# Side-chain replacements in a minibinder against a Rothia SRPBCC protein

The target was an SRPBCC domain-containing protein from Rothia, possibly represented here by a single domain. Its site combined proline-rich loops with short stretches of strand and helix, and included several glutamates. The binder had 80 residues.

Target sequence: MAEAPPFKIEEVPAELVFEIEHTFKASAEQLFRAFTGKDLLVQWFGPEGWSVPAESAEVDPRVGGVWKFTMVNDDDPSMTSPSNAVFATLEPNKLIEGIETMPAADGEEPGYLYMRIEFKEEGDKTHLKITQGPLPTEYHEPGAQGWTSSFNKLQALVSEI

Starting binder sequence: MSEEEKRELAEKYAVKTPKVREDGERLIKKIAEAKSIEEMIEIVKEYKEIIAGKGMLGDNINANTQGYYLLKELERLRDQ

Co-folded model of the target and the binder:
């Protein structure tokens, strides 16, 4: 049985670290549920024009649990973007850290993509910060656009729960 | 650097998973044929642009990331 890799976002070169922040009109608990509950995650995750089929999602919110789902383009179902990760850290309503293991060639060390989500509740709003890496700079602006689009769906969802 | 040394260097960083295998093979070939470290650097930059243009998929992101590390190694070798 392979050991889970350690969470090492601080070892990622600074220029490969992507960050985005957003303030939601919602509690940290509502947002945390939206990231860690399969039934909620499939309703909001993905920029406009993309959706997550319920059958693609497996979310087991515990350290070492799977955090797996696939975004599918609404107009072209062959365009898919799977996310296949495990939870590394879970602090209820405060912190989620996940690690995606990238495929590697024989004899090569696998690549890892780290994600940290921090929730800071301030009154009736919650500040959310996402840190991801390694993410080459070519992907920073498109990544920010994609997250911002997803956050609009997330805000709508958490306003109803 | 001999053709063999250049090929070996490129192979160390080329991602070989199916979605990006052809791009990785092209990278290896072009690096092996390059006439200078400066040419190799430009080949890697072009590779990273091509990969980025194919979208934000996990294999593409990984391939572009390995391209970054190859670029840094080539820059180190150039500056020796």
């Amino acid at each position: 049985m392979a050991e889970a890799p350690p969470f090492k976002i601080e070892e990622v070169p600074a220029e490969l670290v992507f960050e985005i922040e957003h303030t939601f009109k919602a509690s940290a608990e509502q947002l945390f549920r939206a990231f860690t509950g399969k039934d909620l995650l499939v309703q909001w995750f993905g920029p406009e024009g993309w959706s997550v089929p319920a059958e693609s999602a497996e979310v087991d919110p515990r350290v070492g649990g799977v955090w797996k789902f696939t975004m599918v383009n609404d107009d072209d179902p062959s365009m898919t973007s799977p996310s296949n990760a495990v939870f590394a850290t879970l602090e209820p309503n405060k912190l989620i850290e996940g690690i995606e293991t990238m495929p590697a060639a024989d004899g090569e060390e696998p690549g890892y993509l780290y994600m940290r989500i921090e929730f800071k509740e301030e009154g009736d709003k919650t500040h959310l910060k996402i840190t991801q890496g390694p993410l080459p700079t070519e992907y920073h602006e498109p990544g920010a656009q994609g997250w911002t689009s997803s956050f609009n769906k997330l805000q709508a969802l958490v306003s109803e729960i | 650097m001999s053709e063999e040394e250049k090929r070996e260097l490129a192979e160390k960083y080329a991602v070989k998973t199916p979605k990006v295998r052809e791009d990785g093979e092209r990278l290896i070939k072009k690096i092996a044929e390059a006439k200078s470290i400066e040419e190799m650097i430009e080949i890697v930059k072009e590779y990273k642009e091509i990969i980025a243009g194919k979208g934000m998929l996990g294999d593409n992101i990984n391939a572009n990331t390995q391209g970054y590390y190859l670029l840094k190694e080539l820059e180190r070798l150039r500056d020796q």

In the starting design, binder helix 4 lay across the target from E15 and L16 to M102 and P134–Y139. Helix 3 and the loop after it met target S81, E138, Y139, P142 and G143, while binder T17 rested on target P103.

All structures and binding changes described here were computational predictions, not experimental observations. Each design was built from the best one so far, the incumbent, and its replacements were carried forward only if it surpassed that incumbent. All replacements were in the binder.

## 1. E49K/L57P

When introduced into the starting binder, E49K/L57P was predicted to impair binding severely. No reliable pose emerged. Binder E49 had made no lasting contact, whereas loop residue L57 had rested against target S81. Proline may have distorted that loop, although the charge reversal at 49 could also have contributed.

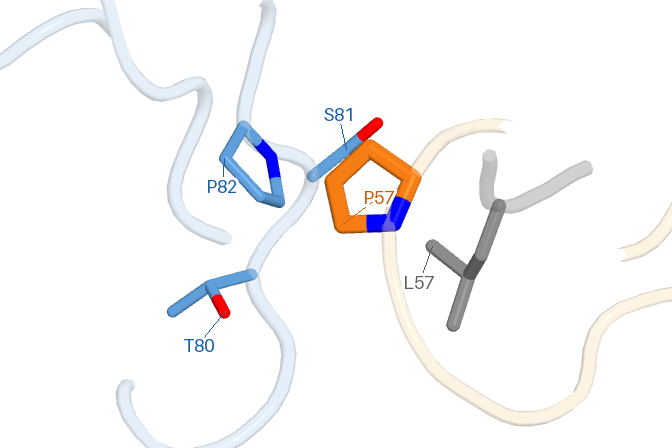
L57P overlaid on the incumbent's pose near target T80, S81 and P82, with the old side chain gray, the new one orange and target residues blue. Each close-up shows one of several predicted models, with close polar atoms joined by dashes; the text follows the consensus of the predictions, so the two can differ.

## 2. I51T/I61N

With I51T/I61N, computed binding came out far weaker than for the incumbent, and the binder could not be placed with confidence. Binder I51 had only grazed target Y139, but I61, in helix 4, had nestled against target L135 and Y139. A polar amide probably suited that hydrophobic patch poorly.

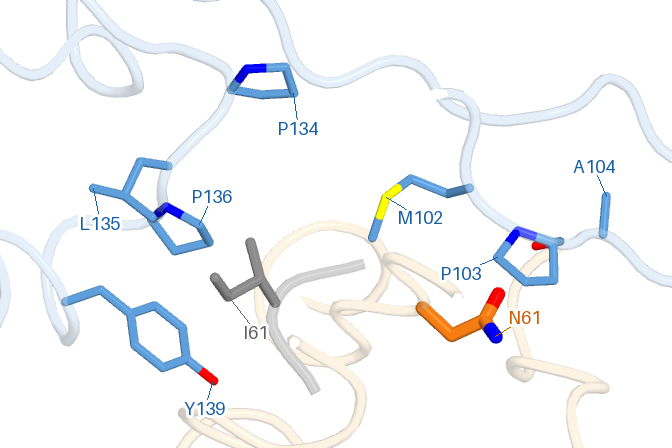
I61N overlaid on the incumbent's pose near target M102, L135, P136 and Y139.

## 3. M56H/D59S

For M56H/D59S, predicted binding moved sharply downward. The model found no convincing pose. Binder loop residue M56 had lain against target Y139, P142 and G143, while D59 had merely brushed target P103. Histidine, more rigid and polar than methionine, may have fitted that helical surface badly.

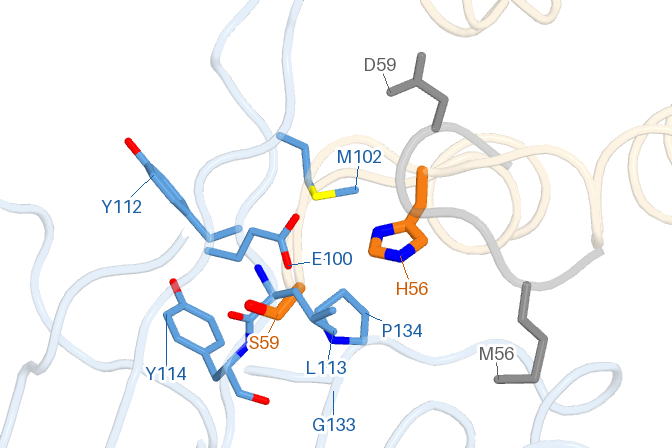
M56H/D59S overlaid on the incumbent's pose, with target E100, M102, Y112 and P134.

## 4. M56F/I61A

The M56F/I61A variant was predicted to be a much weaker binder than the incumbent. Its placement was uncertain. Both original binder side chains had packed against target Y139, and both replacements were nonpolar. Hydrophobicity alone therefore seemed insufficient: phenylalanine may have been too bulky, alanine too small, or both.

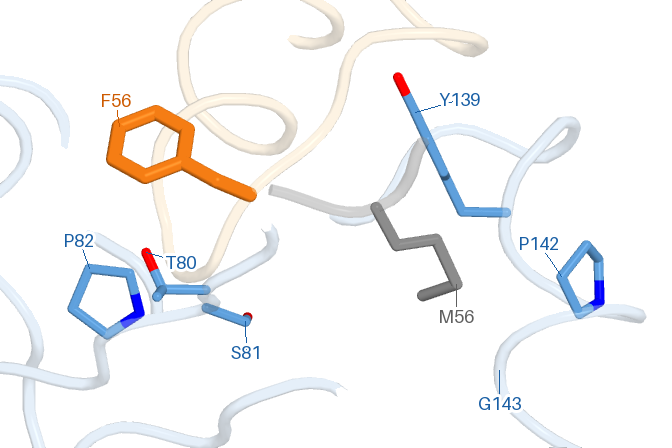
M56F overlaid on the incumbent's pose near target S81, Y139, P142 and G143.

## 5. M56Q/K72T

Introducing M56Q/K72T greatly impaired modelled binding. Again, no dependable pose resulted. Glutamine put a polar group where binder M56 had covered target Y139, P142 and G143, and threonine removed the charge with which binder K72 had paired with target E15. Either change could have been responsible.

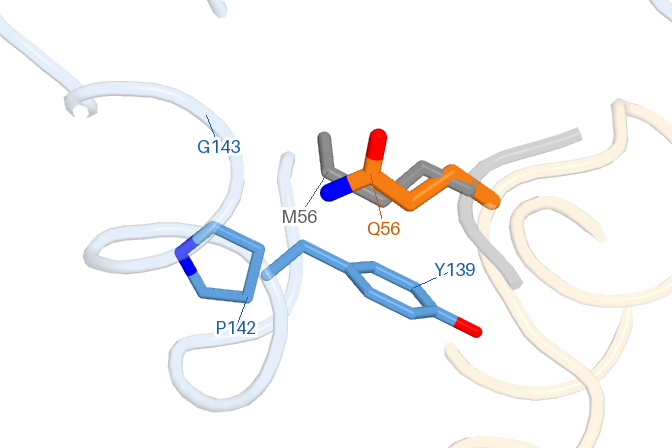
M56Q beside target Y139, P142 and G143.

## 6. E38D/D59E

With E38D/D59E, predicted binding came out stronger, and this design became the incumbent. The contacts did not explain the gain. Binder position 38, in helix 3, had no persistent target contact before or after, and E59 gave up the faint touch of D59 on target P103. Glutamate favors helices more than aspartate does and may have steadied helix 4.

The salt bridge from binder K72 to target E15 also disappeared. It thus appeared dispensable, which pointed toward M56Q as the main liability in design 5.

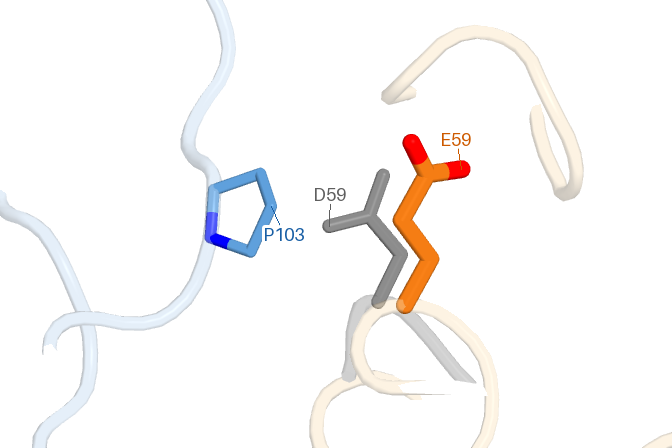
D59E near target P103.

## 7. G55T/I61W

G55T/I61W sent computed binding steeply downward. No credible pose was obtained. Binder G55 had barely reached target Y139, but its loop may have needed the flexibility of glycine. Tryptophan may also have overfilled the space that binder I61 occupied against target L135 and Y139.

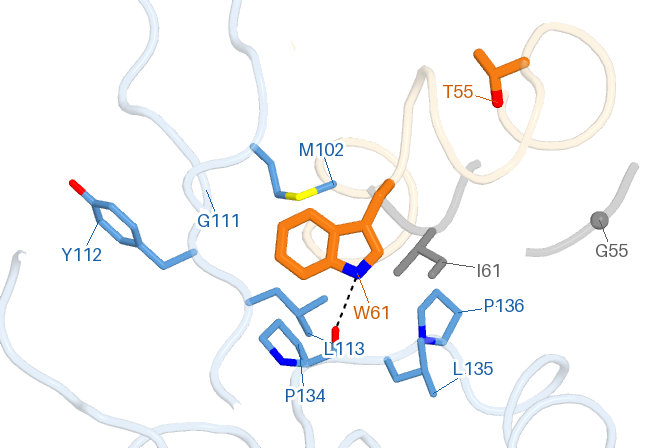
G55T/I61W, with target M102, P134, L135 and P136.

## 8. G58K/Q66R

The G58K/Q66R variant was predicted to be the stronger binder and succeeded design 6 as the incumbent. Binder G58, in helix 4, had scarcely touched target M102. Lysine there formed a salt bridge with target E100, hydrogen-bonded to S83 and the P82 backbone, and packed along E100, M102 and P103. Its long nonpolar stem and charged tip suited this mixed surface and probably supplied most of the gain, since binder R66 only brushed target E109, where Q66 had made no stable contact.

Elsewhere, binder N62 gained a hydrogen bond to the target P103 backbone, binder K16 settled against target E108, and binder Y68 reached target P13. Binder L57 left target S81.

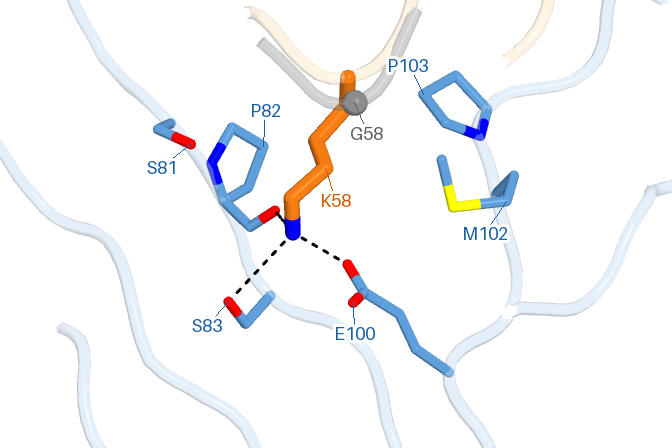
G58K among target P82, S83, E100, M102 and P103.

## 9. E59R/T65A

In the new incumbent, E59R/T65A was predicted to impair binding. Binder E59, which by now packed against target P103, gave way to an arginine that hardly touched it. Alanine at 65 kept target P136 but lost P134, suggesting that threonine's extra bulk helped span these prolines. Binder K16 and T17 also lost packing on target E108 and P103, respectively.

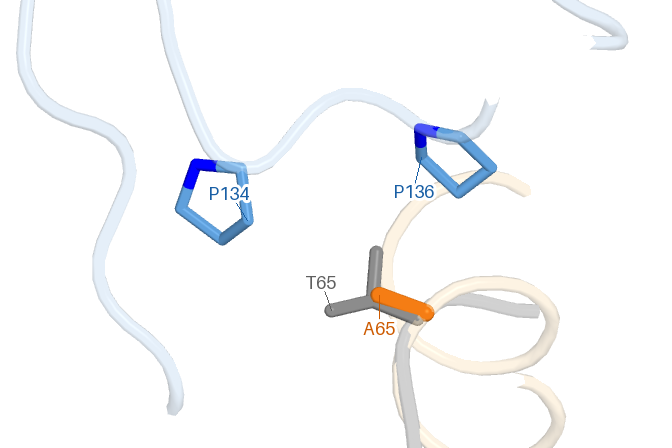
A close view of T65A with target P134 and P136.

## 10. A14R/E59L

With A14R/E59L, modelled binding came out far weaker than for the incumbent. Binder loop position 14 grazed target E108 as either residue, with no new salt bridge. L59 packed on target P103 and A104, but binder T17 lost both, and binder M56 lost target G143. Leucine may have displaced the neighboring T17 loop.

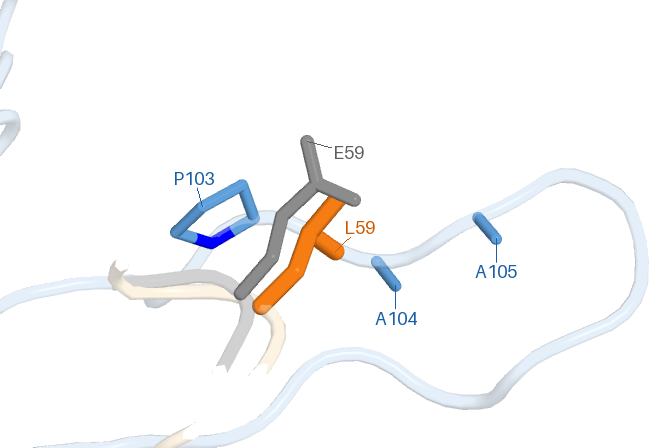
E59L beside target P103, A104 and A105.

## 11. K58R/N60T

For K58R/N60T, predicted binding showed no clear movement, and the incumbent stood. Arginine kept the lysine's packing and its bonds to target E100 and S83, though not to the P82 backbone. Binder T60 retained the hydrogen bond to target Y139, plausibly because it used the binder's main chain. Packing between binder K16 and target E108 lapsed without evident cost.

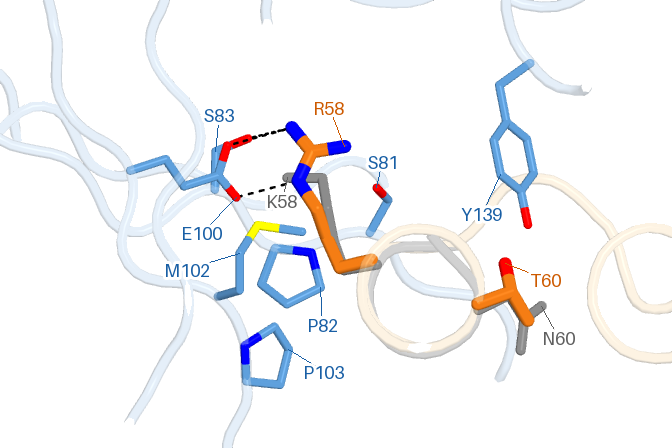
K58R/N60T with target P82, S83, E100, M102 and Y139.

## 12. T17S/K58R

The T17S/K58R variant was computed to be a weaker binder than the incumbent. R58 behaved as in design 11, making T17S the likelier cause. Binder T17 had packed along target P103, A104 and A105, whereas serine, lacking the methyl group, only skimmed A105 and E108. Binder N62 also lost its hydrogen bond to target P103.

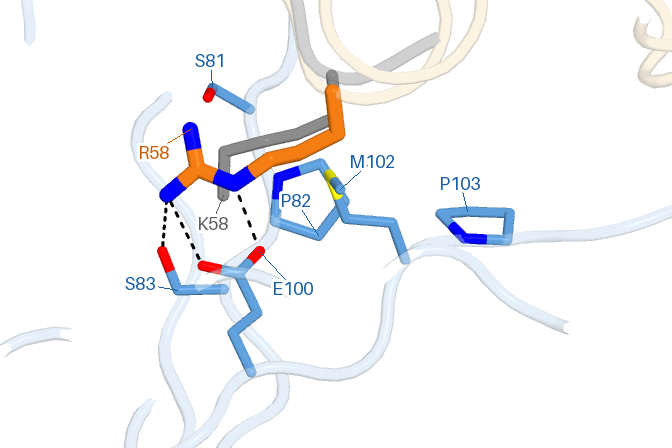
K58R among target P82, S83, E100, M102 and P103.

## 13. V15N/E59F

When introduced, V15N/E59F was predicted to impair binding markedly. Binder loop position 15 remained in marginal contact with target E108, and F59 packed on target P103 as glutamate had. However, binder T17 lost P103 and binder T65 lost target P136. As in design 10, a hydrophobic residue at 59 may have disturbed neighboring contacts.

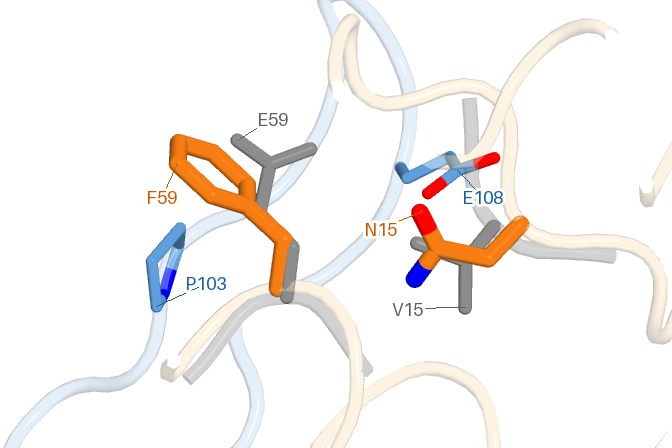
V15N/E59F near target P103 and E108.

## 14. A52L/E59M

With A52L/E59M, expected binding came out much weaker than for the incumbent. Binder L52, in helix 3, added target Y139 to the alanine's contact with E138, and M59 stayed on target P103. Yet binder K16 lost packing on target E108, and binder N62 lost its bond to P103. These changes did not readily explain so large a drop; crowding at 52 or loss of the glutamate may have contributed.

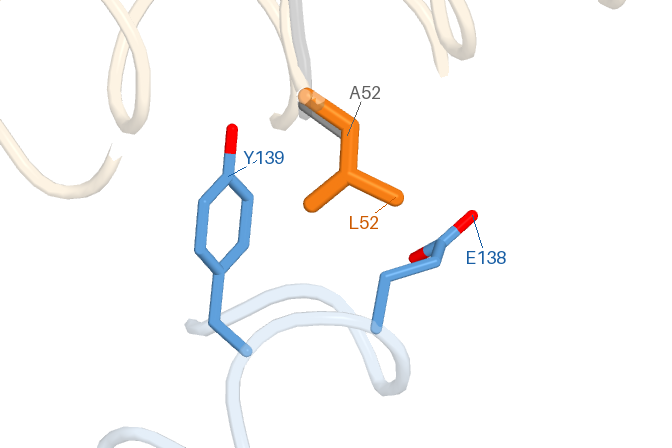
A52L beside target E138 and Y139.

## 15. K48L/N62F

K48L/N62F moved predicted binding downward. Leucine abolished the salt bridge from binder K48, in helix 3, to target E138. Binder F62 kept target M102 and reached G111, but its ring could not replace the asparagine's hydrogen bond to the P103 backbone. Binder K16 and Y68 also lost packing on target E108 and P13, respectively. The added nonpolar surface apparently did not compensate.

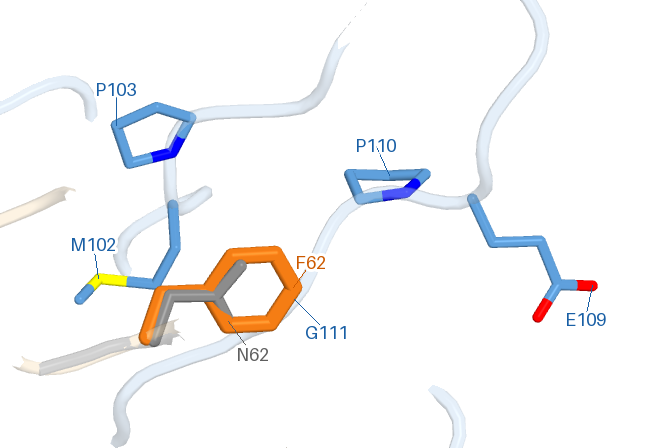
N62F near target M102, P103 and G111.

## 16. T17S/N64H

The T17S/N64H variant was the weaker binder in the prediction. Binder S17 again lost its packing along target P103–A105. H64, in helix 4, kept the asparagine's contacts with target P136 and Y139 and added a hydrogen bond to E138, but binder K48 lost its salt bridge to that glutamate, perhaps through competition. Binder K16 and K58 lost packing on target E108 and E100, respectively. The recurrence implicated T17S, leaving the effect of N64H unresolved.

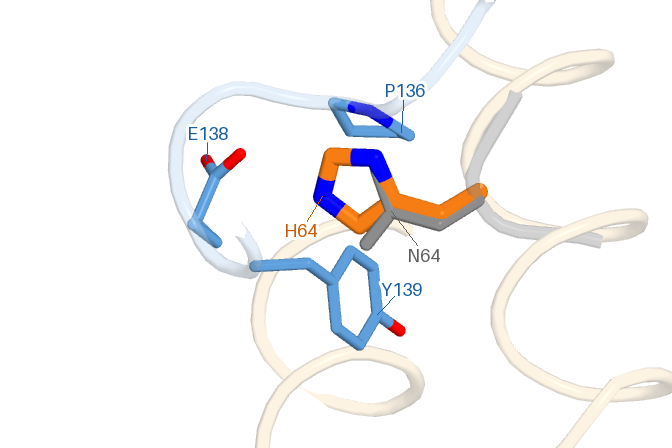
N64H beside target P136, E138 and Y139.

## 17. I51L/Y68R

Introducing I51L/Y68R had no appreciable effect on predicted binding, so the incumbent was retained. Binder position 51 still only grazed target Y139. Binder Y68 had packed on target P13, E15 and L16 and hydrogen-bonded to E15; arginine kept L16 and formed a salt bridge with E15. That pairing may have offset the reduced packing and the loss of a backbone hydrogen bond between binder K16 and target E108.

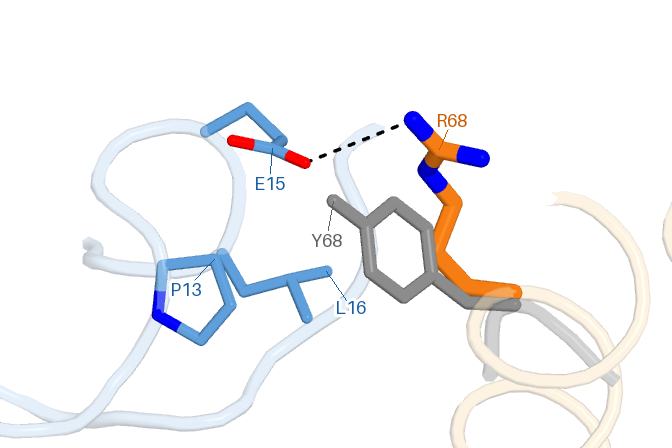
Y68R beside target P13, E15 and L16.

## Final design and target preferences

Design 8 was the best overall. It carried E38D/G58K/D59E/Q66R, had a confidently modelled interface, and was predicted to bind far more strongly than the starting binder.

Final binder sequence: MSEEEKRELAEKYAVKTPKVREDGERLIKKIAEAKSIDEMIEIVKEYKEIIAGKGMLKENINANTRGYYLLKELERLRDQ

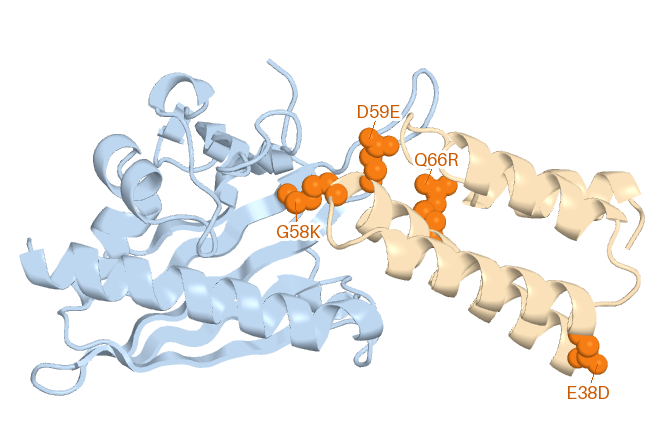
The final complex, with the target pale blue, the binder pale orange and side chains differing from the start shown as orange spheres.

Because replacements came in pairs, preferences at single positions remained inferences. The predictions favored a closely fitted nonpolar center, with binder M56 and I61 against target L135 and Y139, and binder T65 across target P134 and P136. Beside it, they favored a long cationic side chain at binder position 58, lysine or arginine, reaching target E100 and S83.

At the edges, they favored binder T17 along target P103–A105, binder N62 bonded to the P103 backbone, and binder K48 paired with target E138. Binder position 68 accepted tyrosine or arginine opposite target E15, and position 60 accepted asparagine or threonine.

The predictions disfavored polar or aromatic replacements at binder positions 56 and 61, shortening at 17, 61 or 65, and changes to G55 or L57 in the loop. They also disfavored exchanging binder E59 for hydrophobic residues or arginine, even when the new side chain packed against the target.